# Mutating an antibody Fv against a bacterial PRD domain-containing protein

The target is a bacterial PRD domain-containing protein: MKAVSVVTIKKELKHRSSEELLELCLRLSKFKKENKELLTYLLFESHDETGYIETVKAEIDEQFQTINTNSYFYIKKSVRKILRNIKKYARYSLKKETEVELLLHFCTALKDFEPSIFKNITLNNIYDRQIIAIKKIVSNLHEDLQYDYNLILEELEEVSYNSKIFKL

The starting Fv, numbered sequentially along each chain: VH: QVQLVQSGAEVKKPGASVKVSCKAFGYTRKRYLIHWVRQAPGQGLEWVGWILIKKGKANYAQKFQGRVTMTRDTSISTAYMELSRLRSDDTAVYYCARTRLGRKRSDIWGQGTMVTVSS VL: DIQMTQSPSSVSASVGDRVTIACRASESRLAYLNWYQQRPGKAPQLLIYAAKFLASGVPSRFSGSGSGTDFTLTINSLQPEDFATYYCQQNLLSGGTFGGGTKLEIK

The predicted pose of the binder on its target:
Amino acid sequence: MKAVSVVTIKKELKHRSSEELLELCLRLSKFKKENKELLTYLLFESHDETGYIETVKAEIDEQFQTINTNSYFYIKKSVRKILRNIKKYARYSLKKETEVELLLHFCTALKDFEPSIFKNITLNNIYDRQIIAIKKIVSNLHEDLQYDYNLILEELEEVSYNSKIFKL
Amino acid sequence: QVQLVQSGAEVKKPGASVKVSCKAFGYTRKRYLIHWVRQAPGQGLEWVGWILIKKGKANYAQKFQGRVTMTRDTSISTAYMELSRLRSDDTAVYYCARTRLGRKRSDIWGQGTMVTVSS
Amino acid sequence: DIQMTQSPSSVSASVGDRVTIACRASESRLAYLNWYQQRPGKAPQLLIYAAKFLASGVPSRFSGSGSGTDFTLTINSLQPEDFATYYCQQNLLSGGTFGGGTKLEIK
Repeated sequence: MKAVSVVTIKKELKHRSSEELLELCLRLSKFKKENKELLTYLLFESHDETGYIETVKAEIDEQFQTINTNSYFYIKKSVRKILRNIKKYARYSLKKETEVELLLHFCTALKDFEPSIFKNITLNNIYDRQIIAIKKIVSNLHEDLQYDYNLILEELEEVSYNSKIFKL
Repeated sequence: QVQLVQSGAEVKKPGASVKVSCKAFGYTRKRYLIHWVRQAPGQGLEWVGWILIKKGKANYAQKFQGRVTMTRDTSISTAYMELSRLRSDDTAVYYCARTRLGRKRSDIWGQGTMVTVSS
Repeated sequence: DIQMTQSPSSVSASVGDRVTIACRASESRLAYLNWYQQRPGKAPQLLIYAAKFLASGVPSRFSGSGSGTDFTLTINSLQPEDFATYYCQQNLLSGGTFGGGTKLEIK
């Protein structure tokens, strides 16, 4: 079965009553966890973006604290899961500043992680890829924010470069 | 627990310079900035600038550009603020405060250093 | 640069009272608003960060709210140790901007 276009969906939704729209939203929220999370953000978090960011940062910190550090296999698996969650949370907001804030927090947590992620090529590559992604997003932000985020990026890049040198 | 301990009070004449130190105790591996904030008697808080301790990069409020220099010595975990060509209206308590890199708040403050500029 | 306006500039209240202090930013960006408490003769201390989150060790009688350009600090059941000056701050790495302060005097 083919889905209709978003334009077609919009035209039909414009003709629905408030009660019909409520029932559609409720059904969508029950269909997938991510739909429920998105609706939660839109209704209860979107008016306080800074509060949303701080809540997600606290969750990221907790997830890092619970990583099984017995081997890089477990560390890589957990780090990939955390990154998937971050991408999901950033997507709910659609604000690019939110994505930058969450990804910078992720990279900072990785940089400070023990055992060092720079001893593992996969984790190091994950780190480097996120730094590149953040730089691209930052280049399109307001000038004052670019200044602030570039200071953090500069520190994060220097650590990664130095860690690679010391390994060699 | 982290503490910031500042150098003692200073009395200076107009035109002189002053250098205030801010030593961090209990610090570990986290990166941070040191902000300098001053407070004239009976007045509010005024931001002077910050220094990123690892790189030594500094940023100054426009009002102080050309008169302030911020430096650090990472071997003794100490940041410095030097203010030159002092005026009587530079009389204030000068605070240092820590912000961890990527955090947007000053969670640890030094005790303050009184700088008195009088003829 | 973002300008921060606090009101009132001073307030007198009794122990047990509820006090509300307002802070307004001249612009709305990704607002990261902090509240600091400064007791007489002491350095400022972080009270609230990101508008509503209590700093470590801060009693629950303190609360913060607001977003965008309008923020409030509320003290429920005022205690003698709450005599202090309160500052809001919009934090950006390009420079932090403090409000003018609100002096709270306990009758």

All structures and binding effects here are computed, and only experiments could confirm them.

## The loops around the target's acidic helices

Q: Is VH p.Arg31Lys with VL p.Tyr32Lys likely to harm binding?

A: Yes, it is predicted to be very harmful. In the parent, VH Arg31 forms a salt bridge with target Glu155, while VL Tyr32 rests against target Thr50 and hydrogen-bonds to target Glu54. The mutant cannot be placed reliably on the target, so neither mutation can be singled out.

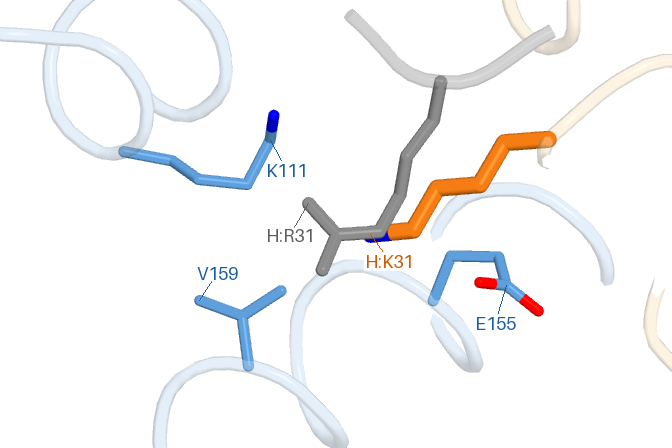
VH p.Arg31Lys near target Lys111 and Glu155, with the old side chain gray, the new one orange and target residues blue. Dashes in these pictures mark polar contacts in a single prediction; the discussion ignores those that don't recur across predictions.

Q: Does VH p.Lys54Arg with VH p.Lys104Arg weaken or strengthen the association?

A: Neither, by prediction. VH Lys54 only grazes target Glu155, whereas arginine forms salt bridges with target Glu155 and Glu158. VH Arg104 preserves the bridge to target Glu101. Extra charge pairs may barely repay the cost of displacing water, and the parent stays.

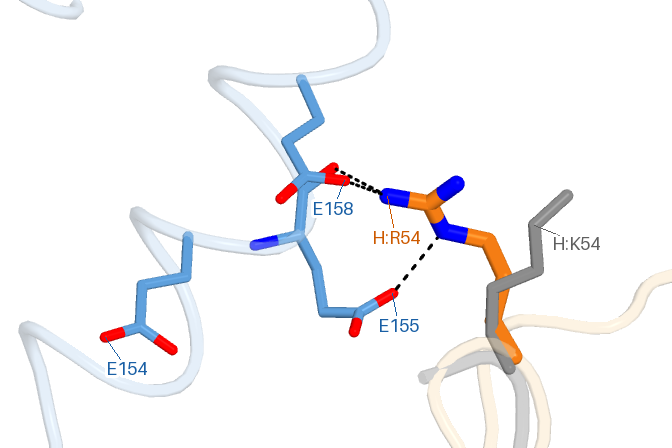
VH p.Lys54Arg beside target Glu154, Glu155 and Glu158.

Q: Is binding lower or higher after VH p.Lys54Val with VL p.Ser94Lys?

A: Neither; predicted binding is essentially the same. VH Val54 brushes target Glu155 as lysine does. VL Lys94 still lies against target Tyr147 but loses the backbone hydrogen bond to target Asp148. Neither mutation is kept.

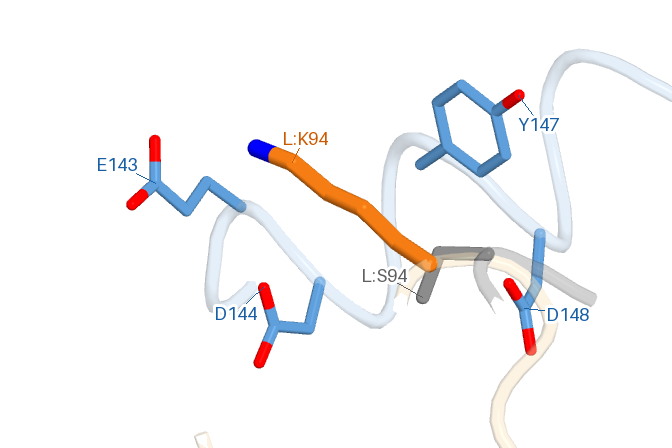
VL p.Ser94Lys near target Asp144, Tyr147 and Asp148.

Q: True or false: the VH p.Arg103Asn mutant binds less tightly than the parent.

A: False; modelled binding is roughly equal. The salt bridge to target Asp61 disappears, and asparagine finds no lasting partner. Elsewhere, VH Lys57 leaves target Leu151, while VH Lys54 gains a bridge to target Glu155 that may compensate. The parent is unchanged.

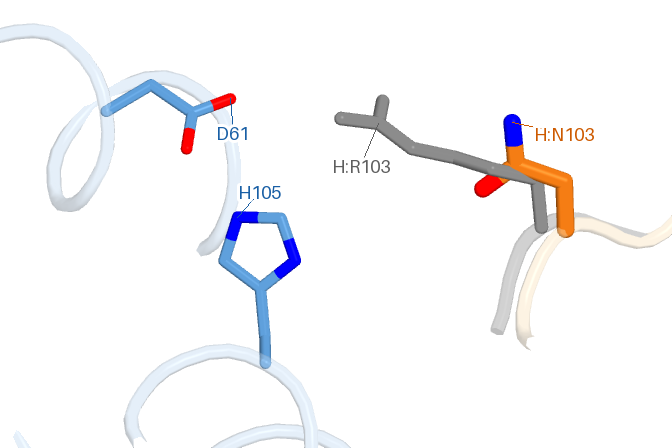
VH p.Arg103Asn with target Asp61 and His105.

Q: What is the effect of VH p.Arg29Lys with VH p.Lys104Tyr on binding?

A: Positive, as predicted, and this mutant becomes the parent. VH Tyr104 replaces a salt bridge to target Glu101 with a hydrogen bond and packing against the same residue. VH Lys29 loses arginine's hydrogen bond to the backbone of target Asp112, which gains a salt bridge from VH Arg31. Tyrosine's mix of broad surface and polar tip may help, though its contribution is not isolated.

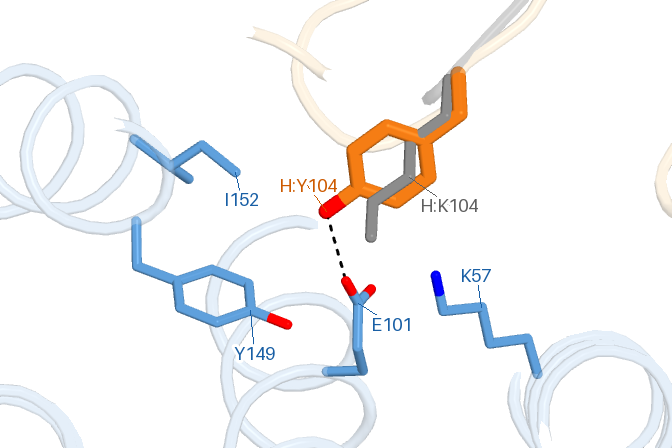
VH p.Lys104Tyr among target Lys57, Glu101, Tyr149 and Ile152.

## Around CDR-L1 and CDR-L3

Q: Is VH p.Arg31Lys with VL p.Tyr32Gly likely to harm binding?

A: Yes, predicted binding falls, and the pair is dropped. VH Lys31 touches target Glu155 but loses the bridge to target Asp112 and stays near the like charge of target Lys111. VL Gly32 gives up tyrosine's packing and hydrogen bond at target Glu54. Either loss could matter, despite a new backbone hydrogen bond from VL Leu30 to target Thr50.

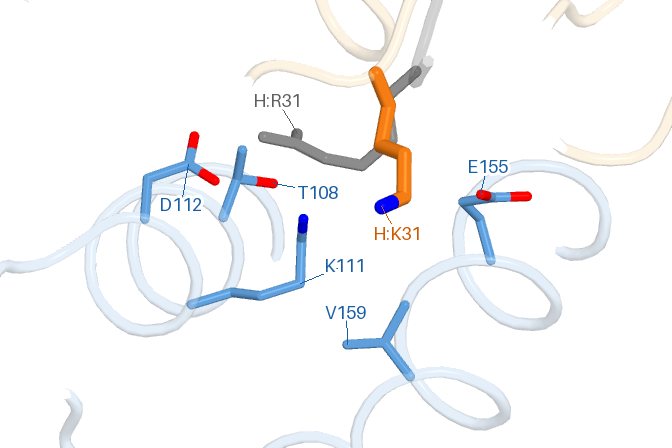
VH p.Arg31Lys near target Lys111, Asp112 and Glu155.

Q: Does VL p.Ala31Gly weaken or strengthen the association?

A: It is expected to do neither. Both residues only skim target Thr50, so the methyl group probably contributes little. Alanine stays in the parent.

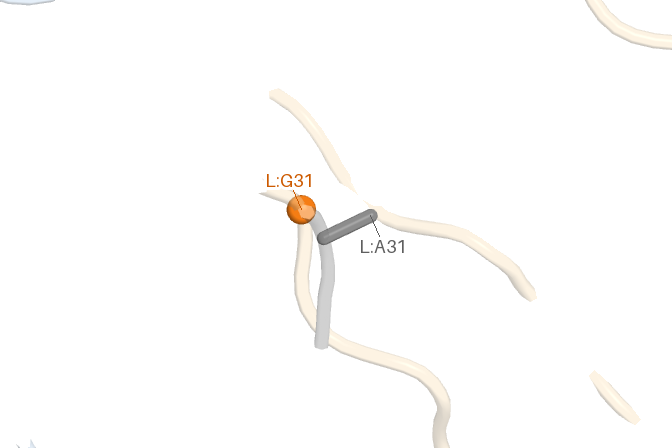
VL p.Ala31Gly, with no target residue close enough to be drawn.

Q: Is binding lower or higher after VL p.Ser94Thr?

A: Neither; computed binding is about the same. The backbone hydrogen bond to target Asp148 gives way to packing against target Tyr147 and Asp148. This looks like an even trade, and serine remains.

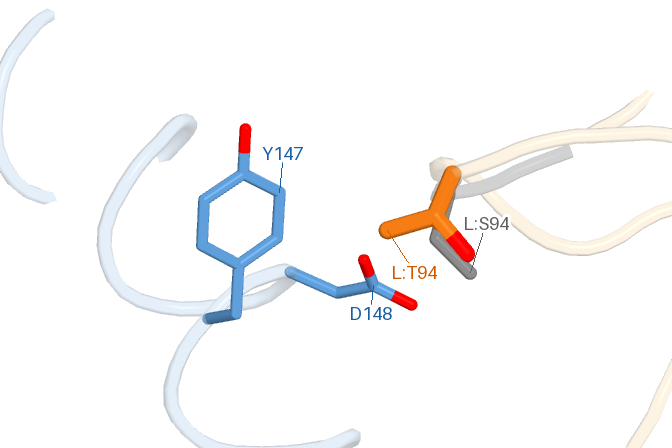
VL p.Ser94Thr beside target Tyr147 and Asp148.

Q: True or false: the VL p.Leu93Lys mutant binds less tightly than the parent.

A: False; the two are predicted to bind about equally. Leucine lies against target Asp148 and Ile152. Lysine instead forms a salt bridge with target Asp144 and a backbone hydrogen bond to target Asp148. Polar contacts apparently make up for the lost packing, and the parent keeps leucine.

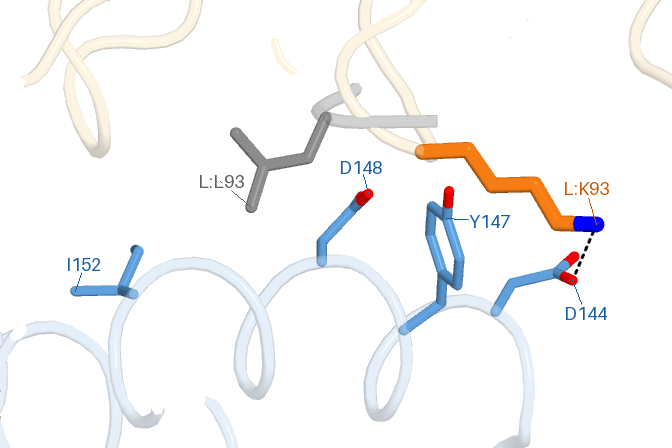
VL p.Leu93Lys among target Asp144, Asp148 and Ile152.

Q: How do VH p.Tyr104Leu, VL p.Ala31Ile and VL p.Leu93Tyr together affect binding?

A: Negatively, by prediction, so none is kept. VL Ile31 scarcely reaches target Thr50, like alanine, and VL Tyr93 preserves the packing against target Asp148 and Ile152. VH Leu104, however, loses the hydrogen bond and packing at target Glu101. That makes it the likeliest cause, although the added bulk in VL could contribute.

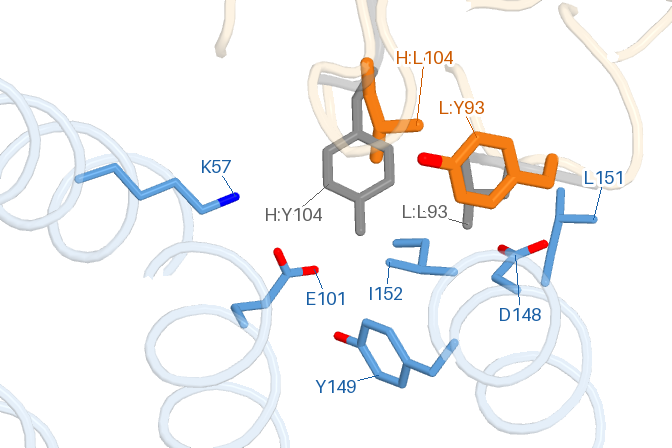
VL p.Leu93Tyr and VH p.Tyr104Leu with target Glu101, Asp148 and Ile152.

## The VH loops, from target His105 to Glu155

Q: Is VH p.Gly102Thr likely to harm binding?

A: No, it is predicted to be beneficial, and it joins the parent. Glycine hardly meets target Lys57 and Ile152. Threonine packs against target Leu104 and His105, hydrogen-bonds to that histidine and makes a backbone hydrogen bond to target Lys57. Its methyl and hydroxyl groups seem to suit this partly polar spot. Other VH loops gain contacts with target Asp112 and Glu155, though VH Lys55 loses its bridge to target Glu158.

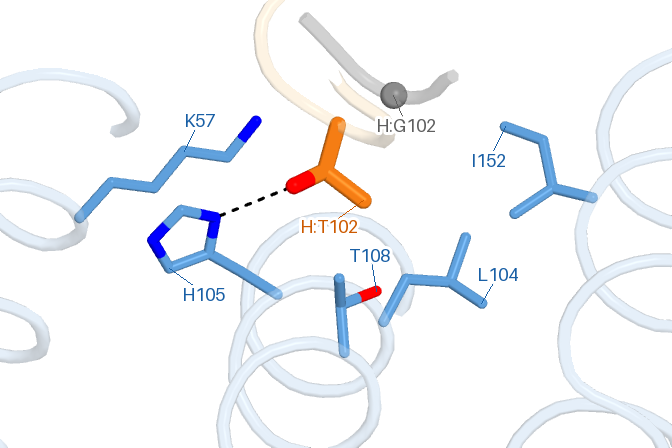
VH p.Gly102Thr among target Lys57, Leu104 and His105.

Q: Does VH p.Leu52Lys with VH p.Arg105Leu weaken or strengthen the association?

A: It greatly weakens the modelled association and is discarded. VH Lys52 retains leucine's packing and adds salt bridges to target Glu154 and Glu155, but VH Lys54 and Lys55 lose their backbone hydrogen bonds to target Glu155. VH Leu105 also forfeits the bridge to target Glu54. A disturbed CDR-H2, the missing arginine or both may outweigh the gains.

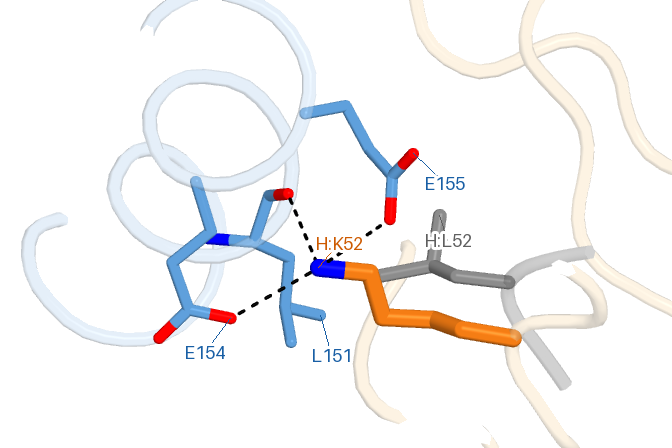
VH p.Leu52Lys beside target Leu151, Glu154 and Glu155.

Q: Is binding lower or higher after VH p.Arg31Tyr, VL p.Leu30Lys and VL p.Ala31Gly?

A: Predicted binding is higher, and all three pass into the parent. VH Tyr31 gives up bridges to target Asp112 and Glu158, but hydrogen-bonds to target Lys111 and packs against target Lys111, Glu155 and Leu156. VL Lys30 moves from the patch around target Ile53 to target Leu145, and VL Gly31 loses a backbone hydrogen bond to target Thr50. Relieving arginine's repulsion with target Lys111 is a plausible benefit, but the credit cannot be divided.

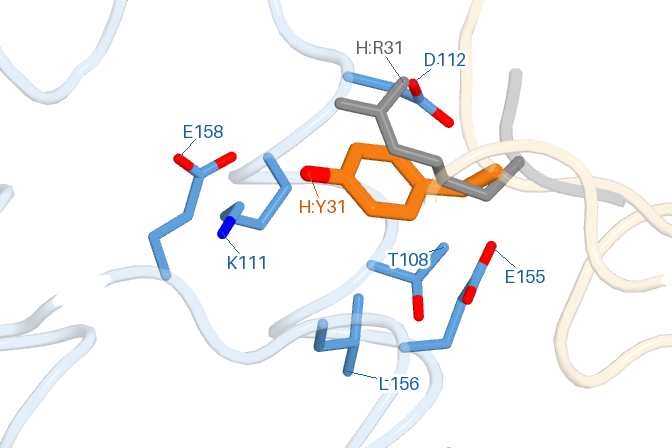
VH p.Arg31Tyr among target Lys111, Asp112, Glu155 and Leu156.

## CDR-H2, CDR-H3 and the aromatic rings at target Glu54

Q: True or false: the mutant with VH p.Lys29Tyr, VH p.Leu52Val and VL p.Phe53Arg binds less tightly than the parent.

A: True, it is predicted to bind far less tightly, so the parent stays. There, VH Lys29 contacts target Asp112, VH Leu52 meets target Glu155, and VL Phe53 covers target Gly51 and Glu54. No dependable arrangement emerges for the mutant, so contacts cannot explain the loss.

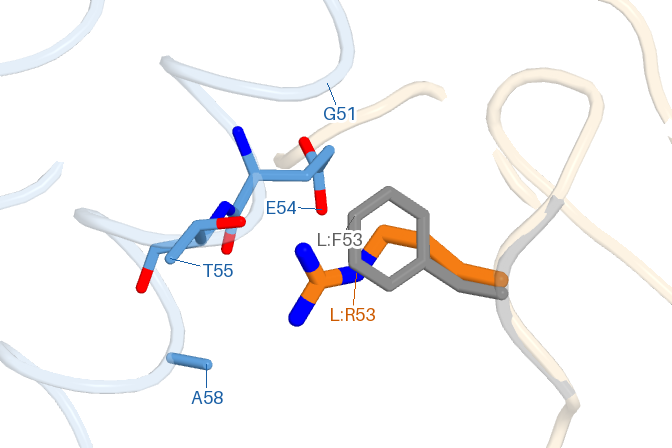
VL p.Phe53Arg laid onto the parent's pose, near target Gly51, Glu54 and Thr55.

Q: What is the effect of VH p.Lys54Tyr, VH p.Thr102Ile and VL p.Tyr32Val on binding?

A: Negative, by a large predicted margin, and none is retained. VH Ile102 still touches target Leu104 but has no hydroxyl to bond with target His105. VL Val32 loses hold of target Thr50 and Glu54. VH Tyr54 trades a backbone hydrogen bond to target Glu155 for contacts with target Glu158 and Asn162, while VH Tyr31 loses its bond to target Lys111. The missing hydrogen bonds probably add up.

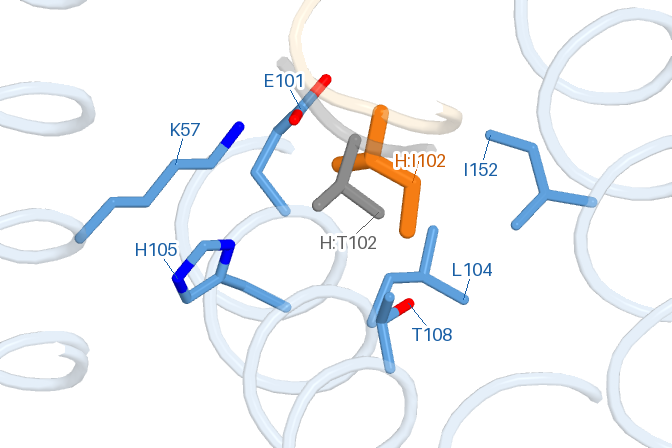
VH p.Thr102Ile among target Leu104, His105 and Ile152.

Q: Are VH p.Lys57Met, VH p.Thr102Tyr and VL p.Tyr49Ser together likely to harm binding?

A: Yes, severe harm is predicted, and the parent stands. Its VH Lys57 rests on target Leu151, VH Thr102 bonds with target His105, and the framework residue VL Tyr49 lies against target Glu54. Tyrosine may be too bulky for VH position 102, but the mutant's placement is too uncertain to tell.

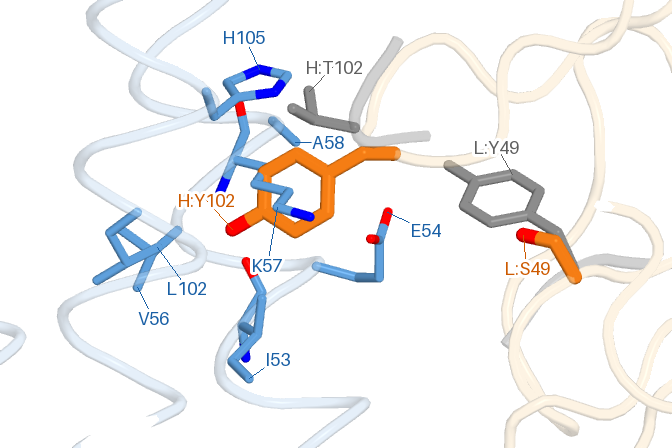
VH p.Thr102Tyr and VL p.Tyr49Ser laid onto the parent's pose, near target Glu54, Lys57 and His105.

Q: Does VH p.Leu52Ile with VH p.Arg103Tyr weaken or strengthen the association?

A: It sharply weakens the predicted association and is not kept. In the parent, VH Leu52 touches target Glu155, while VH Arg103 bridges to target Asp61 and leans on target His105. The mutant yields no trustworthy complex. Since asparagine is tolerated at VH position 103 in an earlier parent, altered shape at either site seems a likelier cause than lost charge alone.

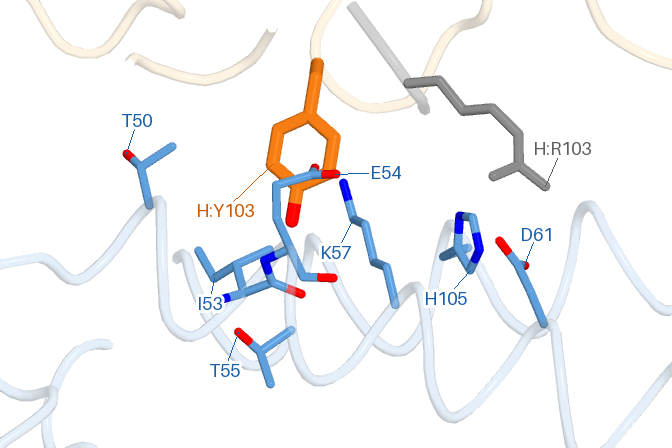
VH p.Arg103Tyr laid onto the parent's pose, near target Lys57, Asp61 and His105.

## The interface as a whole

The best design carries VH p.Arg29Lys, p.Arg31Tyr, p.Gly102Thr and p.Lys104Tyr, plus VL p.Leu30Lys and p.Ala31Gly. It is predicted to bind far better than the start, through a confidently modelled interface.

Its sequence: VH: QVQLVQSGAEVKKPGASVKVSCKAFGYTKKYYLIHWVRQAPGQGLEWVGWILIKKGKANYAQKFQGRVTMTRDTSISTAYMELSRLRSDDTAVYYCARTRLTRYRSDIWGQGTMVTVSS VL: DIQMTQSPSSVSASVGDRVTIACRASESRKGYLNWYQQRPGKAPQLLIYAAKFLASGVPSRFSGSGSGTDFTLTINSLQPEDFATYYCQQNLLSGGTFGGGTKLEIK

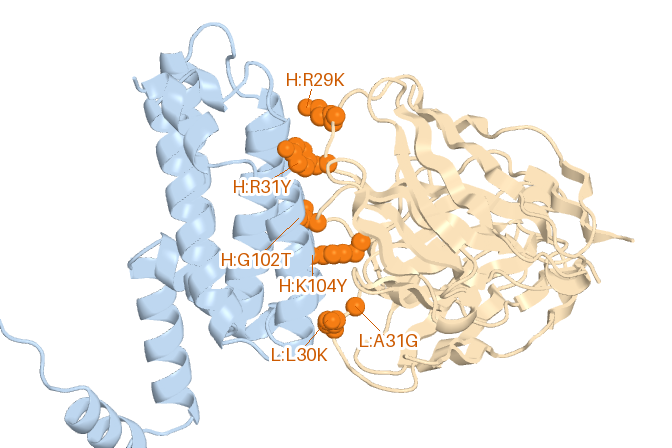
The final complex, with the target pale blue, the binder pale orange and side chains that differ from the start as orange spheres.

Although this site is acidic, the predictions favor side chains that combine packing with hydrogen bonding over simply adding positive charge. The clearest case is threonine at VH 102, against target Leu104 and His105. Tyrosines at VH 104 and VH 31, facing target Glu101 and Lys111 respectively, fit the same pattern, though both arrive alongside other mutations.

The predictions also favor keeping VL Tyr32, VL Tyr49, VL Phe53 and VH Arg105 around target Glu54, and VH Leu52 and the CDR-H2 backbone against target Glu155. VL positions 93 and 94 appear more forgiving.

They argue against replacing VL Tyr32 or VH Leu52, and against larger residues such as isoleucine or tyrosine at VH 102. Every such mutant is predicted to bind worse, although each also carries other mutations.